The target is a PTS EIIA type-4 domain-containing protein from unclassified Elusimicrobiota.

Target sequence: MINIIVVTHGEFGAYLVEAAEGIVGRQDQGVRVIATSSRLSVPEISAKIARALRELATPDGTIVFTDMPGGTPNNLSFPLIKDMPRVEMVSGVNLCMLVSAFSYRARMPLESLVEKIVADGQKAIRDVRRMFLAAAGRC

Starting nanobody binder, numbered sequentially along the chain: QLQLVESGGGLVQAGGSMRLSCAASGSISNLHMGWHRQAPGKQRELVAAIVLFLTNYDDSVKGRFTISRDNTKNTVYLQMNSLKVEDTAVYYCARRYYSDSGISYYWGQGTQVTVSS

Modelled complex:
């Protein structure tokens, strides 16, 4: 089973995980959430990420989700994982990415799951008015 | 920090019904909430859980117990029907959440349910 770590500015990553769980079912194992906050130093946040990576290490792999490129979650996570071939990182986490991760992490290899998560996350980002108008214009 | 207060426990005859309530100090909309119980000398065990629209039940209570919530009142309920003597326990409301250590809980103080034969 591929394990999941979510690292975000503040606590909203925990709420995203919970919402995804409410859609696809309970995730009793292999999910960690780390929030960056002004109360924690950079070494403390790095230590939490490093601990989660060690404790969740598995031959199947681990995916680290972050909220935005160039943010503190990304900048602290990437140096820890860059030399770990069984750990991948995906930025720009959204609810659809987590739904896909929880649905398929027990049944896909790491590389295929990362590709699917990115594709599903991108497909979920729509200009809904333009999408609706384009469909209506076909007829 | 979310605070949870249980109520509605007490004494009931076997075969009877009882509804437990868990009042939360803040919004519980879509949050992972649950009821656990602990009988004397036993470990605390999950009875029922609700997150969004998904419910889960221990096999020993399926068909007899129903978890629900009222988001306008920030309250979680456990409807217990066809009660058995083995349902006797302290029942705890729980808020389950994810942290850097994995799954964690906020607990209420508990409410006693006693089922007499």
């Amino acid at each position: 089973m591929i394990n999941i770590i979510v690292v975000t500015h503040g606590e909203f990553g925990a709420y995203l995980v919970e919402a995804a769980e409410g859609i696809v079912g309970r995730q009793d194992q292999g999910v960690r959430v780390i929030a960056t906050s002004s109360r924690l130093s950079v070494p403390e946040i790095s230590a939490k990420i490093a601990r989660a990576l060690r404790e969740l290490a598995t031959p199947d792999g681990t995916i680290v989700f972050t909220d935005m490129p160039g943010g503190t979650p990304n900048n602290l996570s990437f140096p820890l994982i860059k030399d770990m071939p069984r750990v991948e990182m995906v930025s720009g986490v959204n609810l659809c990415m987590l739904v896909s991760a929880f649905s398929y992490r027990a049944r896909m290899p790491l590389e295929s799951l990362v590709e699917k998560i990115v594709a599903d996350g991108q497909k979920a980002i729509r200009d809904v008015r333009r999408m609706f108008l384009a469909a209506a214009g076909r007829c | 920090q979310l605070q949870l207060v249980e109520s509605g426990g007490g004494l009931v005859q076997a075969g009877g019904s009882m509804r437990l309530s868990c009042a939360a100090s803040g919004s519980i909309s879509n949050l992972h909430m649950g009821w656990h119980r602990q009988a004397p000398g036993k470990q605390r065990e999950l009875v029922a859980a609700i997150v969004l629209f998904l419910t889960n039940y221990d096999d020993s209570v399926k068909g007899r117990f129903t978890i629900s919530r009222d988001n306008t009142k920030n309250t979680v309920y456990l409807q217990m029907n066809s009660l058995k003597v083995e349902d006797t326990a302290v029942y705890y409301c729980a808020r389950r959440y994810y942290s850097d250590s994995g799954i964690s809980y906020y607990w209420g103080q508990g409410t006693q349910v006693t089922v007499s034969s």

All structures and binding effects here are computed predictions, with no experimental measurement behind them.

## Design 1

What happens when the binder takes F53M in its CDR2 loop and R96T in CDR3?

Result: The design ranks far lower than the start, which remains the working design. No reliable pose is found. Phe53 only grazes the target, whereas Arg96 forms salt bridges with target Glu21 and Asp28 and a hydrogen bond to the Gln27 backbone. Short, neutral threonine cannot make those bridges, so R96T is the likelier cause.

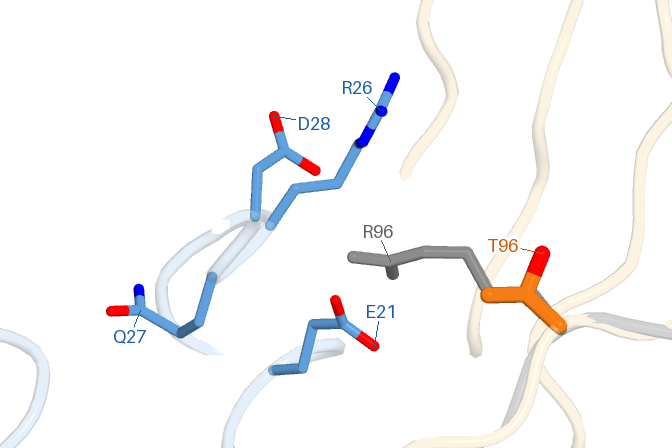
R96T, overlaid on the earlier pose near target Glu21, Arg26, Gln27 and Asp28, with the old side chain gray, the new one orange and target residues blue. These views use one predicted model apiece and draw its polar contacts as dashes; some don't hold up in repeat predictions, and the text doesn't count them.

## Design 2

How does the binder fare with L54R in CDR2 and Y98H in CDR3?

Result: The pair is computed to be favorable, and both replacements enter the working design. Arg54 rests against target Gly25, which leucine only brushes. His98 keeps tyrosine's contacts with target Val17, Val31 and Val33 but gives up hydrogen bonds to Glu21 and the Gln27 backbone. Binder His32 also loses its bond to Glu21, so the contacts do not readily explain the gain.

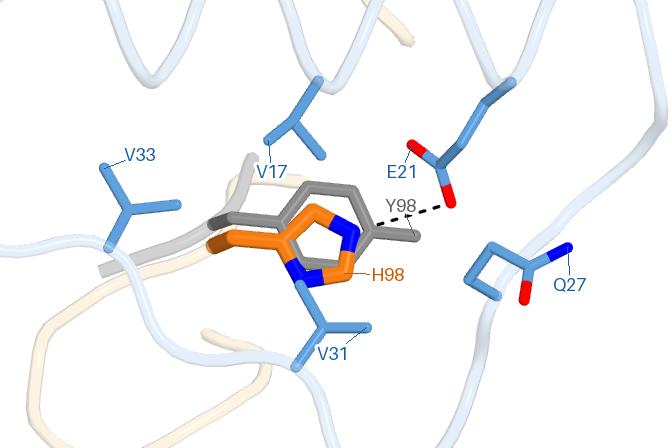
Y98H beside target Val17, Glu21, Gln27, Val31 and Val33.

## Design 3

What follows from H32R in CDR1, together with H98Y and I103V in CDR3?

Result: This combination ranks far lower and is dropped. Arg32 trades histidine's contacts with target Glu18 and Arg26 for a salt bridge to Glu21. Tyr98 recovers its hydrogen bonds, and Val103 settles against target Asp28. However, binder Leu31 leaves target Tyr15, and binder Val51 and Leu52 leave target Gly22. The local gains may come at the expense of the wider fit.

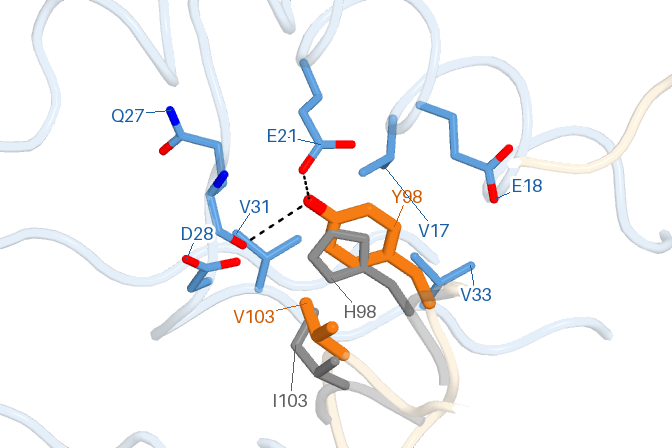
H98Y and I103V with target Val17, Glu18, Glu21, Gln27, Asp28, Val31 and Val33.

## Design 4

Where do R95K, D100Q and S101Q, all in CDR3, place the design?

Result: It ranks far lower, with no dependable pose. In the working design, Arg95 pairs with target Glu18 and Asp100 with target Lys48, while Ser101 makes little contact. Glutamine removes the charge at 100, and lysine shortens the reach at 95. Either could contribute.

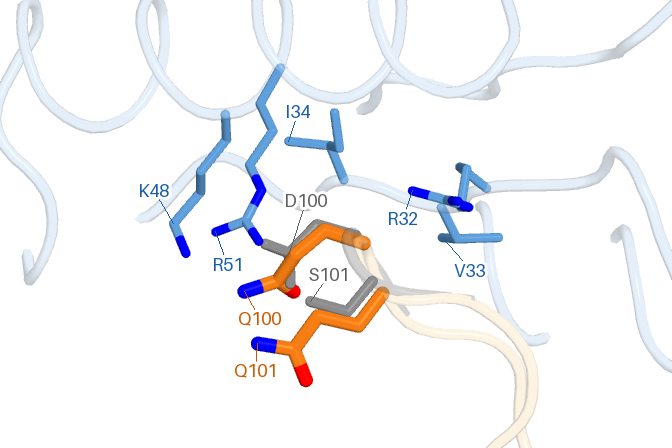
D100Q and S101Q near target Arg32, Val33, Ile34, Lys48 and Arg51.

## Design 5

What does one replacement in each CDR do: L31K, N56Q and H98N?

Result: The set is computed to be unfavorable. Lys31 loses leucine's contact with the ring of target Tyr15, and the smaller Asn98 reaches target Val31 and Val33 but no longer Val17. Gln56 makes fuller contact with target Arg26, apparently too little to offset the lost nonpolar packing.

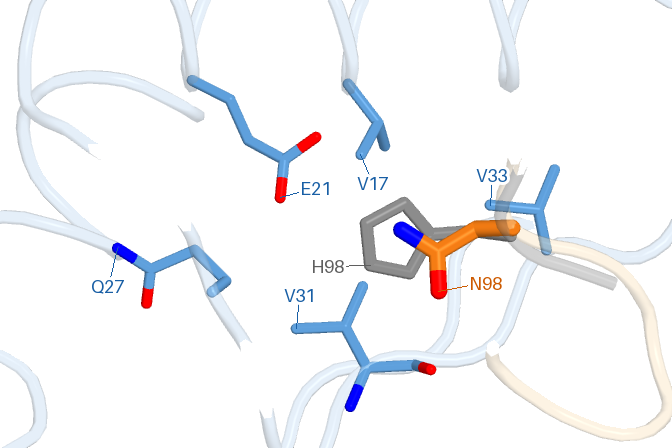
H98N among target Val17, Glu21, Gln27, Val31 and Val33.

## Design 6

How do R96W and S101D in CDR3 affect the prediction?

Result: Together they are computed to be strongly unfavorable. Asp101 gains a salt bridge with target Arg51, but Trp96 lies against target Arg26 in place of arginine's bonds to Glu21, Gln27 and Asp28. CDR1 contacts shift too, with binder His32 losing its backbone hydrogen bond to target Glu18. Losing the Arg96 network probably outweighs the new bridge.

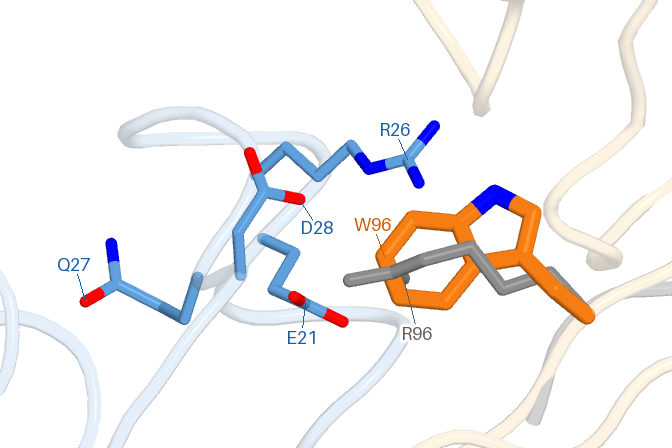
R96W beside target Glu21, Arg26, Gln27 and Asp28.

## Design 7

What comes of F53Y in CDR2 and D100N in CDR3?

Result: The design ranks far lower. Tyr53 merely skims target Gly22. Asn100 preserves the backbone hydrogen bonds with target Arg32 and Val33 and still touches Lys48, but the salt bridge is gone. Because asparagine is nearly the same shape as aspartate, this suggests that the charge matters, although F53Y may share the blame.

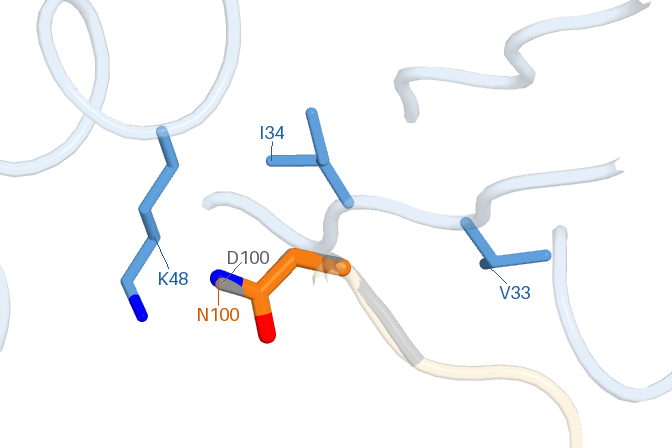
D100N with target Val33, Ile34 and Lys48.

## Design 8

What if the same positions take serine, as F53S and D100S?

Result: This pair ranks lower than the working design. Position 53 has no lasting contact before or after. Ser100 retains the backbone bonds and adds contact with target Ile34, yet cannot form a salt bridge with Lys48. That again fits a preference for an acidic residue.

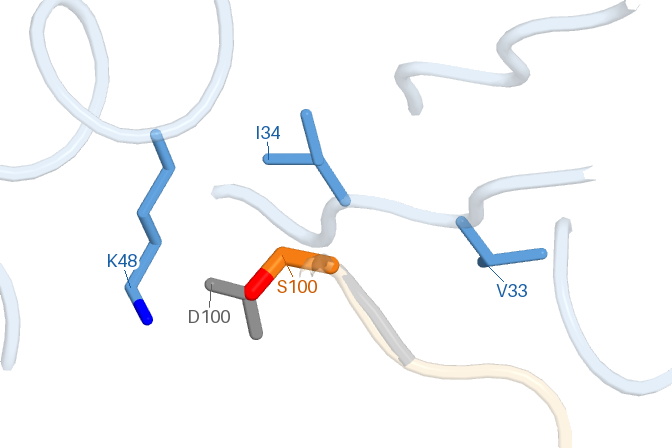
D100S with target Val33, Ile34 and Lys48.

## Design 9

How does D100S fare alongside another CDR3 replacement, R96E?

Result: The combination is computed to be highly unfavorable, and its placement on the target is uncertain. Glu96 would put a negative charge where arginine pairs with target Glu21 and Asp28, plausibly turning attraction into repulsion. Ser100 also removes the charged partner of target Lys48.

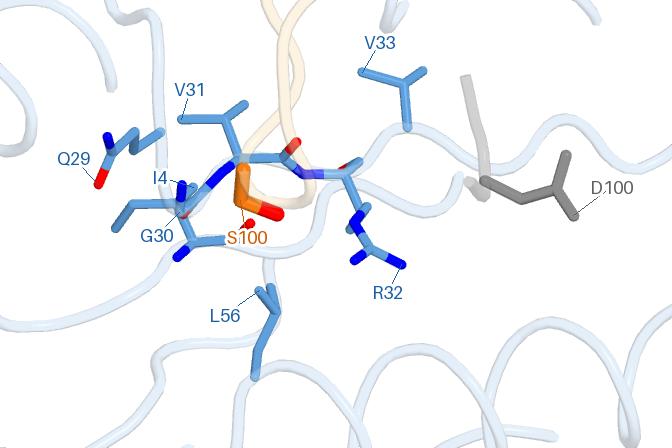
D100S, overlaid on the earlier pose, with target residues including Val31, Arg32 and Val33.

## Design 10

What is the effect of V51K in CDR2 with R96W and G102Q in CDR3?

Result: The design ranks far lower and yields no trustworthy pose. Val51 normally sits against target Glu18 and Gly22, where a long lysine may not fit. Gly102 lies at the fringe, near target Val31 and Arg32. With the Arg96 salt bridges also removed, the causes cannot be separated.

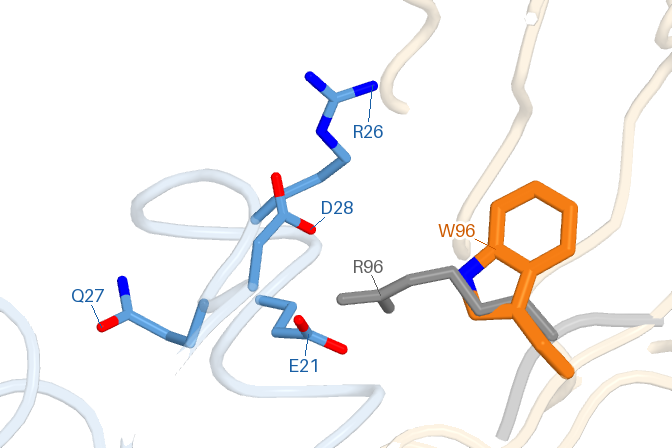
R96W, overlaid on the earlier pose, near target Glu21, Arg26, Gln27 and Asp28.

## Design 11

How does the binder respond to L31R in CDR1 and S99W in CDR3?

Result: Its rank is essentially unchanged, and neither replacement is kept. Arg31 maintains contact with target Tyr15 and adds a salt bridge to Glu18, without evident benefit. Trp99 makes the same backbone hydrogen bond with target Val33 as serine. That bond needs no particular side chain, which may explain why the extra bulk is tolerated.

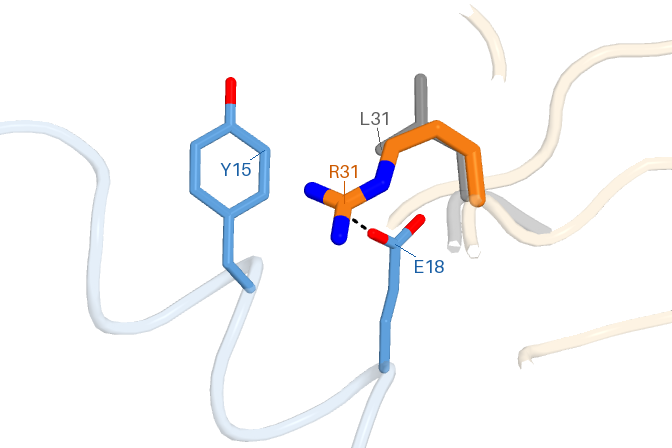
L31R beside target Tyr15 and Glu18.

## Design 12

What happens with H32S in CDR1 plus Y97R and S101E in CDR3?

Result: This design ranks higher and becomes the working design. Two positions with little or no previous contact now form salt bridges: Arg97 with target Glu11, and Glu101 with target Arg51. Ser32 keeps the backbone hydrogen bond to target Glu18 and nestles against that residue instead of Arg26. The added charge pairing is a plausible reason, though no replacement is tested alone.

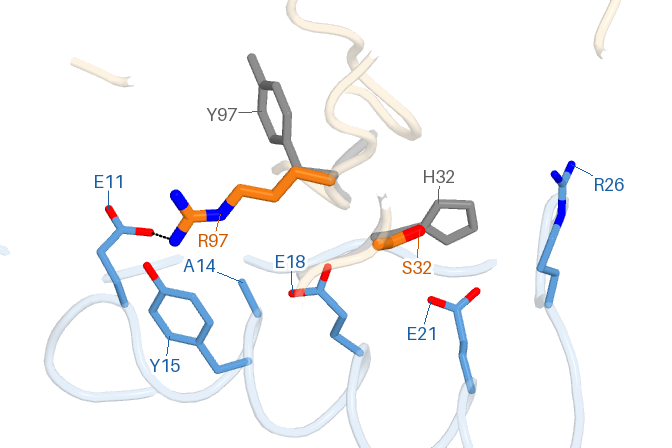
H32S and Y97R with target Glu11, Ala14, Tyr15, Glu18, Glu21 and Arg26.

## Design 13

Where does L52Y in CDR2, with R95K and G102V in CDR3, leave the binder?

Result: The set is computed to be strongly unfavorable. Tyr52 touches target Ala19 and Gly22, as leucine does, and Val102 makes no stable contact. Lys95, despite its positive charge, loses the salt bridge to target Glu18. Binder Ser32 also lets go of Glu18, and binder Leu31 of target Tyr15. Arginine's longer reach and broader tip may help hold this region in place.

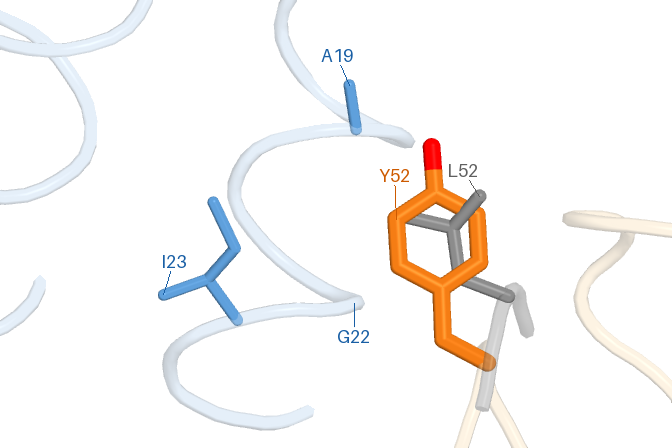
L52Y near target Ala19, Gly22 and Ile23.

## Design 14

What do S32H in CDR1 and R96K and H98Y in CDR3 do together?

Result: They rank far lower than the working design. His32 keeps the backbone bond to target Glu18 but loses serine's packing there. Lys96 bridges only to target Glu21, giving up Asp28 and the Gln27 backbone, while Tyr98 gains its own bond to Gln27. Positive charge alone seems insufficient at 96, although the other replacements both undo parts of earlier gains.

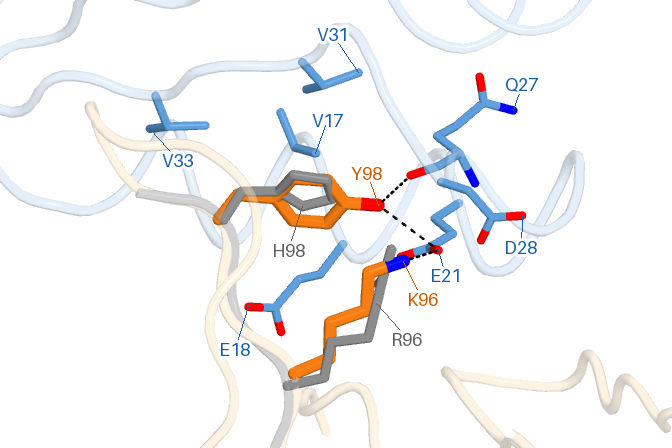
H98Y and R96K with target Val17, Glu18, Glu21, Gln27, Asp28, Val31 and Val33.

## Design 15

How do N30Y, R54A and R95L, one in each CDR, fare?

Result: The design ranks lower. Position 30 stays peripheral. Ala54 still touches target Gly22 but lacks arginine's contacts with Val24 and Gly25 and its hydrogen bond to the Ile23 backbone. Leu95 cannot pair with target Glu18, and binder Ser32 loses its bond there too. Removing either arginine could account for the decline.

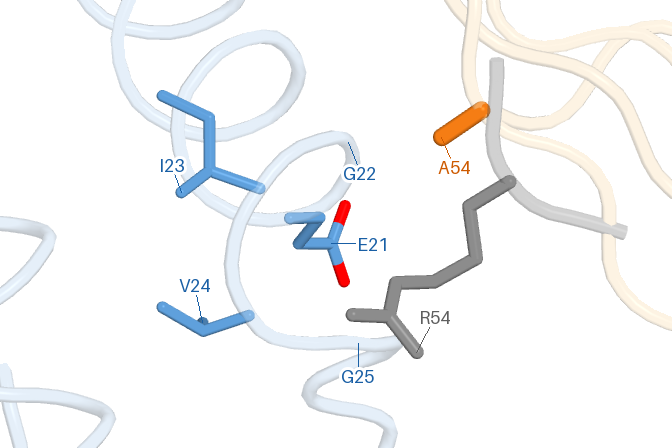
R54A beside target Glu21, Gly22, Ile23, Val24 and Gly25.

## Design 16

What follows from N56Q in CDR2 and H98L in CDR3?

Result: The pair is computed to be unfavorable. Gln56, like asparagine, only brushes target Arg26. Leu98 retains contact with target Val31 but loses Val17, Val33 and the hydrogen bond to Glu21. A flat ring with a polar group appears to suit this mixed surface better than a purely nonpolar branched chain.

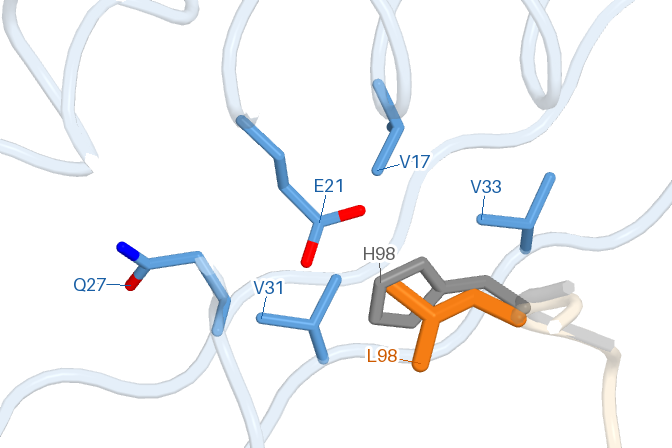
H98L among target Val17, Glu21, Gln27, Val31 and Val33.

## Design 17

What happens when L52Y in CDR2 is paired with S99T in CDR3?

Result: The pair is computed to be favorable, and both are kept. Tyr52 lies against target Glu18 and Ala19, where leucine meets Ala19 and Gly22. Thr99 preserves the backbone bond with target Val33. Binder Ala49 gains contact with target Arg26, and binder Val51 with target Glu21, suggesting a closer CDR2 fit. L52Y also appears in design 13, so its companions there are the likelier source of that loss.

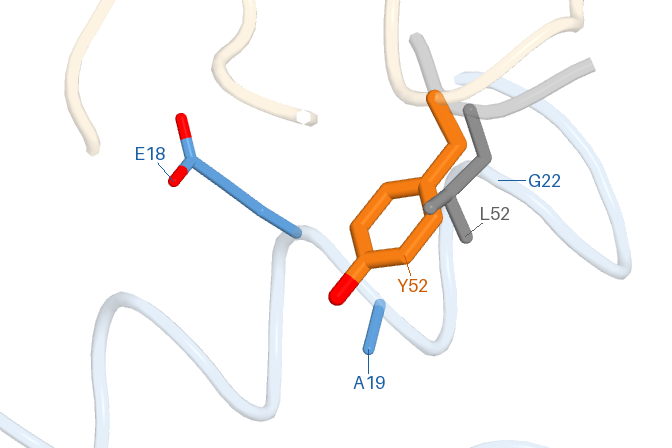
L52Y near target Glu18, Ala19 and Gly22.

## What the predictions favor

Design 17 is the best overall, ranking far higher than the start with a confidently predicted interface. It carries H32S, L52Y, L54R, Y97R, Y98H, S99T and S101E.

Final sequence: QLQLVESGGGLVQAGGSMRLSCAASGSISNLSMGWHRQAPGKQRELVAAIVYFRTNYDDSVKGRFTISRDNTKNTVYLQMNSLKVEDTAVYYCARRRHTDEGISYYWGQGTQVTVSS

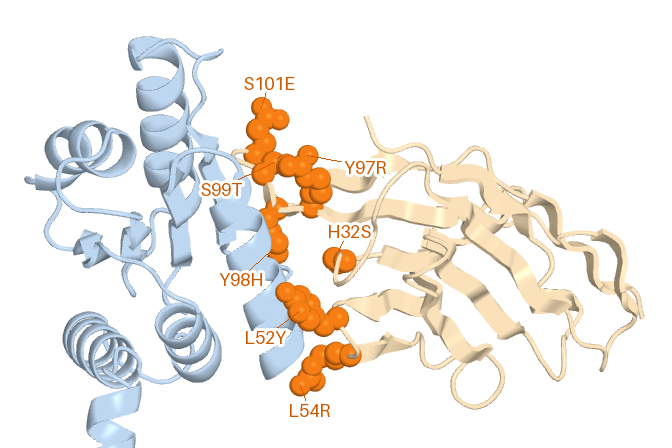
The final complex, with the target pale blue, the binder pale orange and side chains that differ from the start shown as orange spheres.

The predictions favor a CDR3 whose charges complement the target's. Binder Arg95, Arg96 and Arg97 meet the acidic target residues Glu18, Glu21, Asp28 and Glu11, while binder Asp100 and Glu101 meet target Lys48 and Arg51. Between them, histidine at 98 covers target Val17, Val31 and Val33 and bonds to Glu21. The backbone at 99 and 100 pairs with the target strand at Val33, and position 99 appears to accept varied side chains.

Along the target helix, the favored binder has Leu31 against target Tyr15, a small serine at 32 beside target Glu18, Val51 and Tyr52 covering the helix surface, and Arg54 reaching the backbone at its end.

The predictions argue against replacing binder Arg95 or Arg96, even with lysine, neutralizing Asp100, or putting asparagine or leucine at 98. Each of these preferences is inferred from replacements made in combination. An added contact is best judged alongside what the rest of the modelled interface gives up.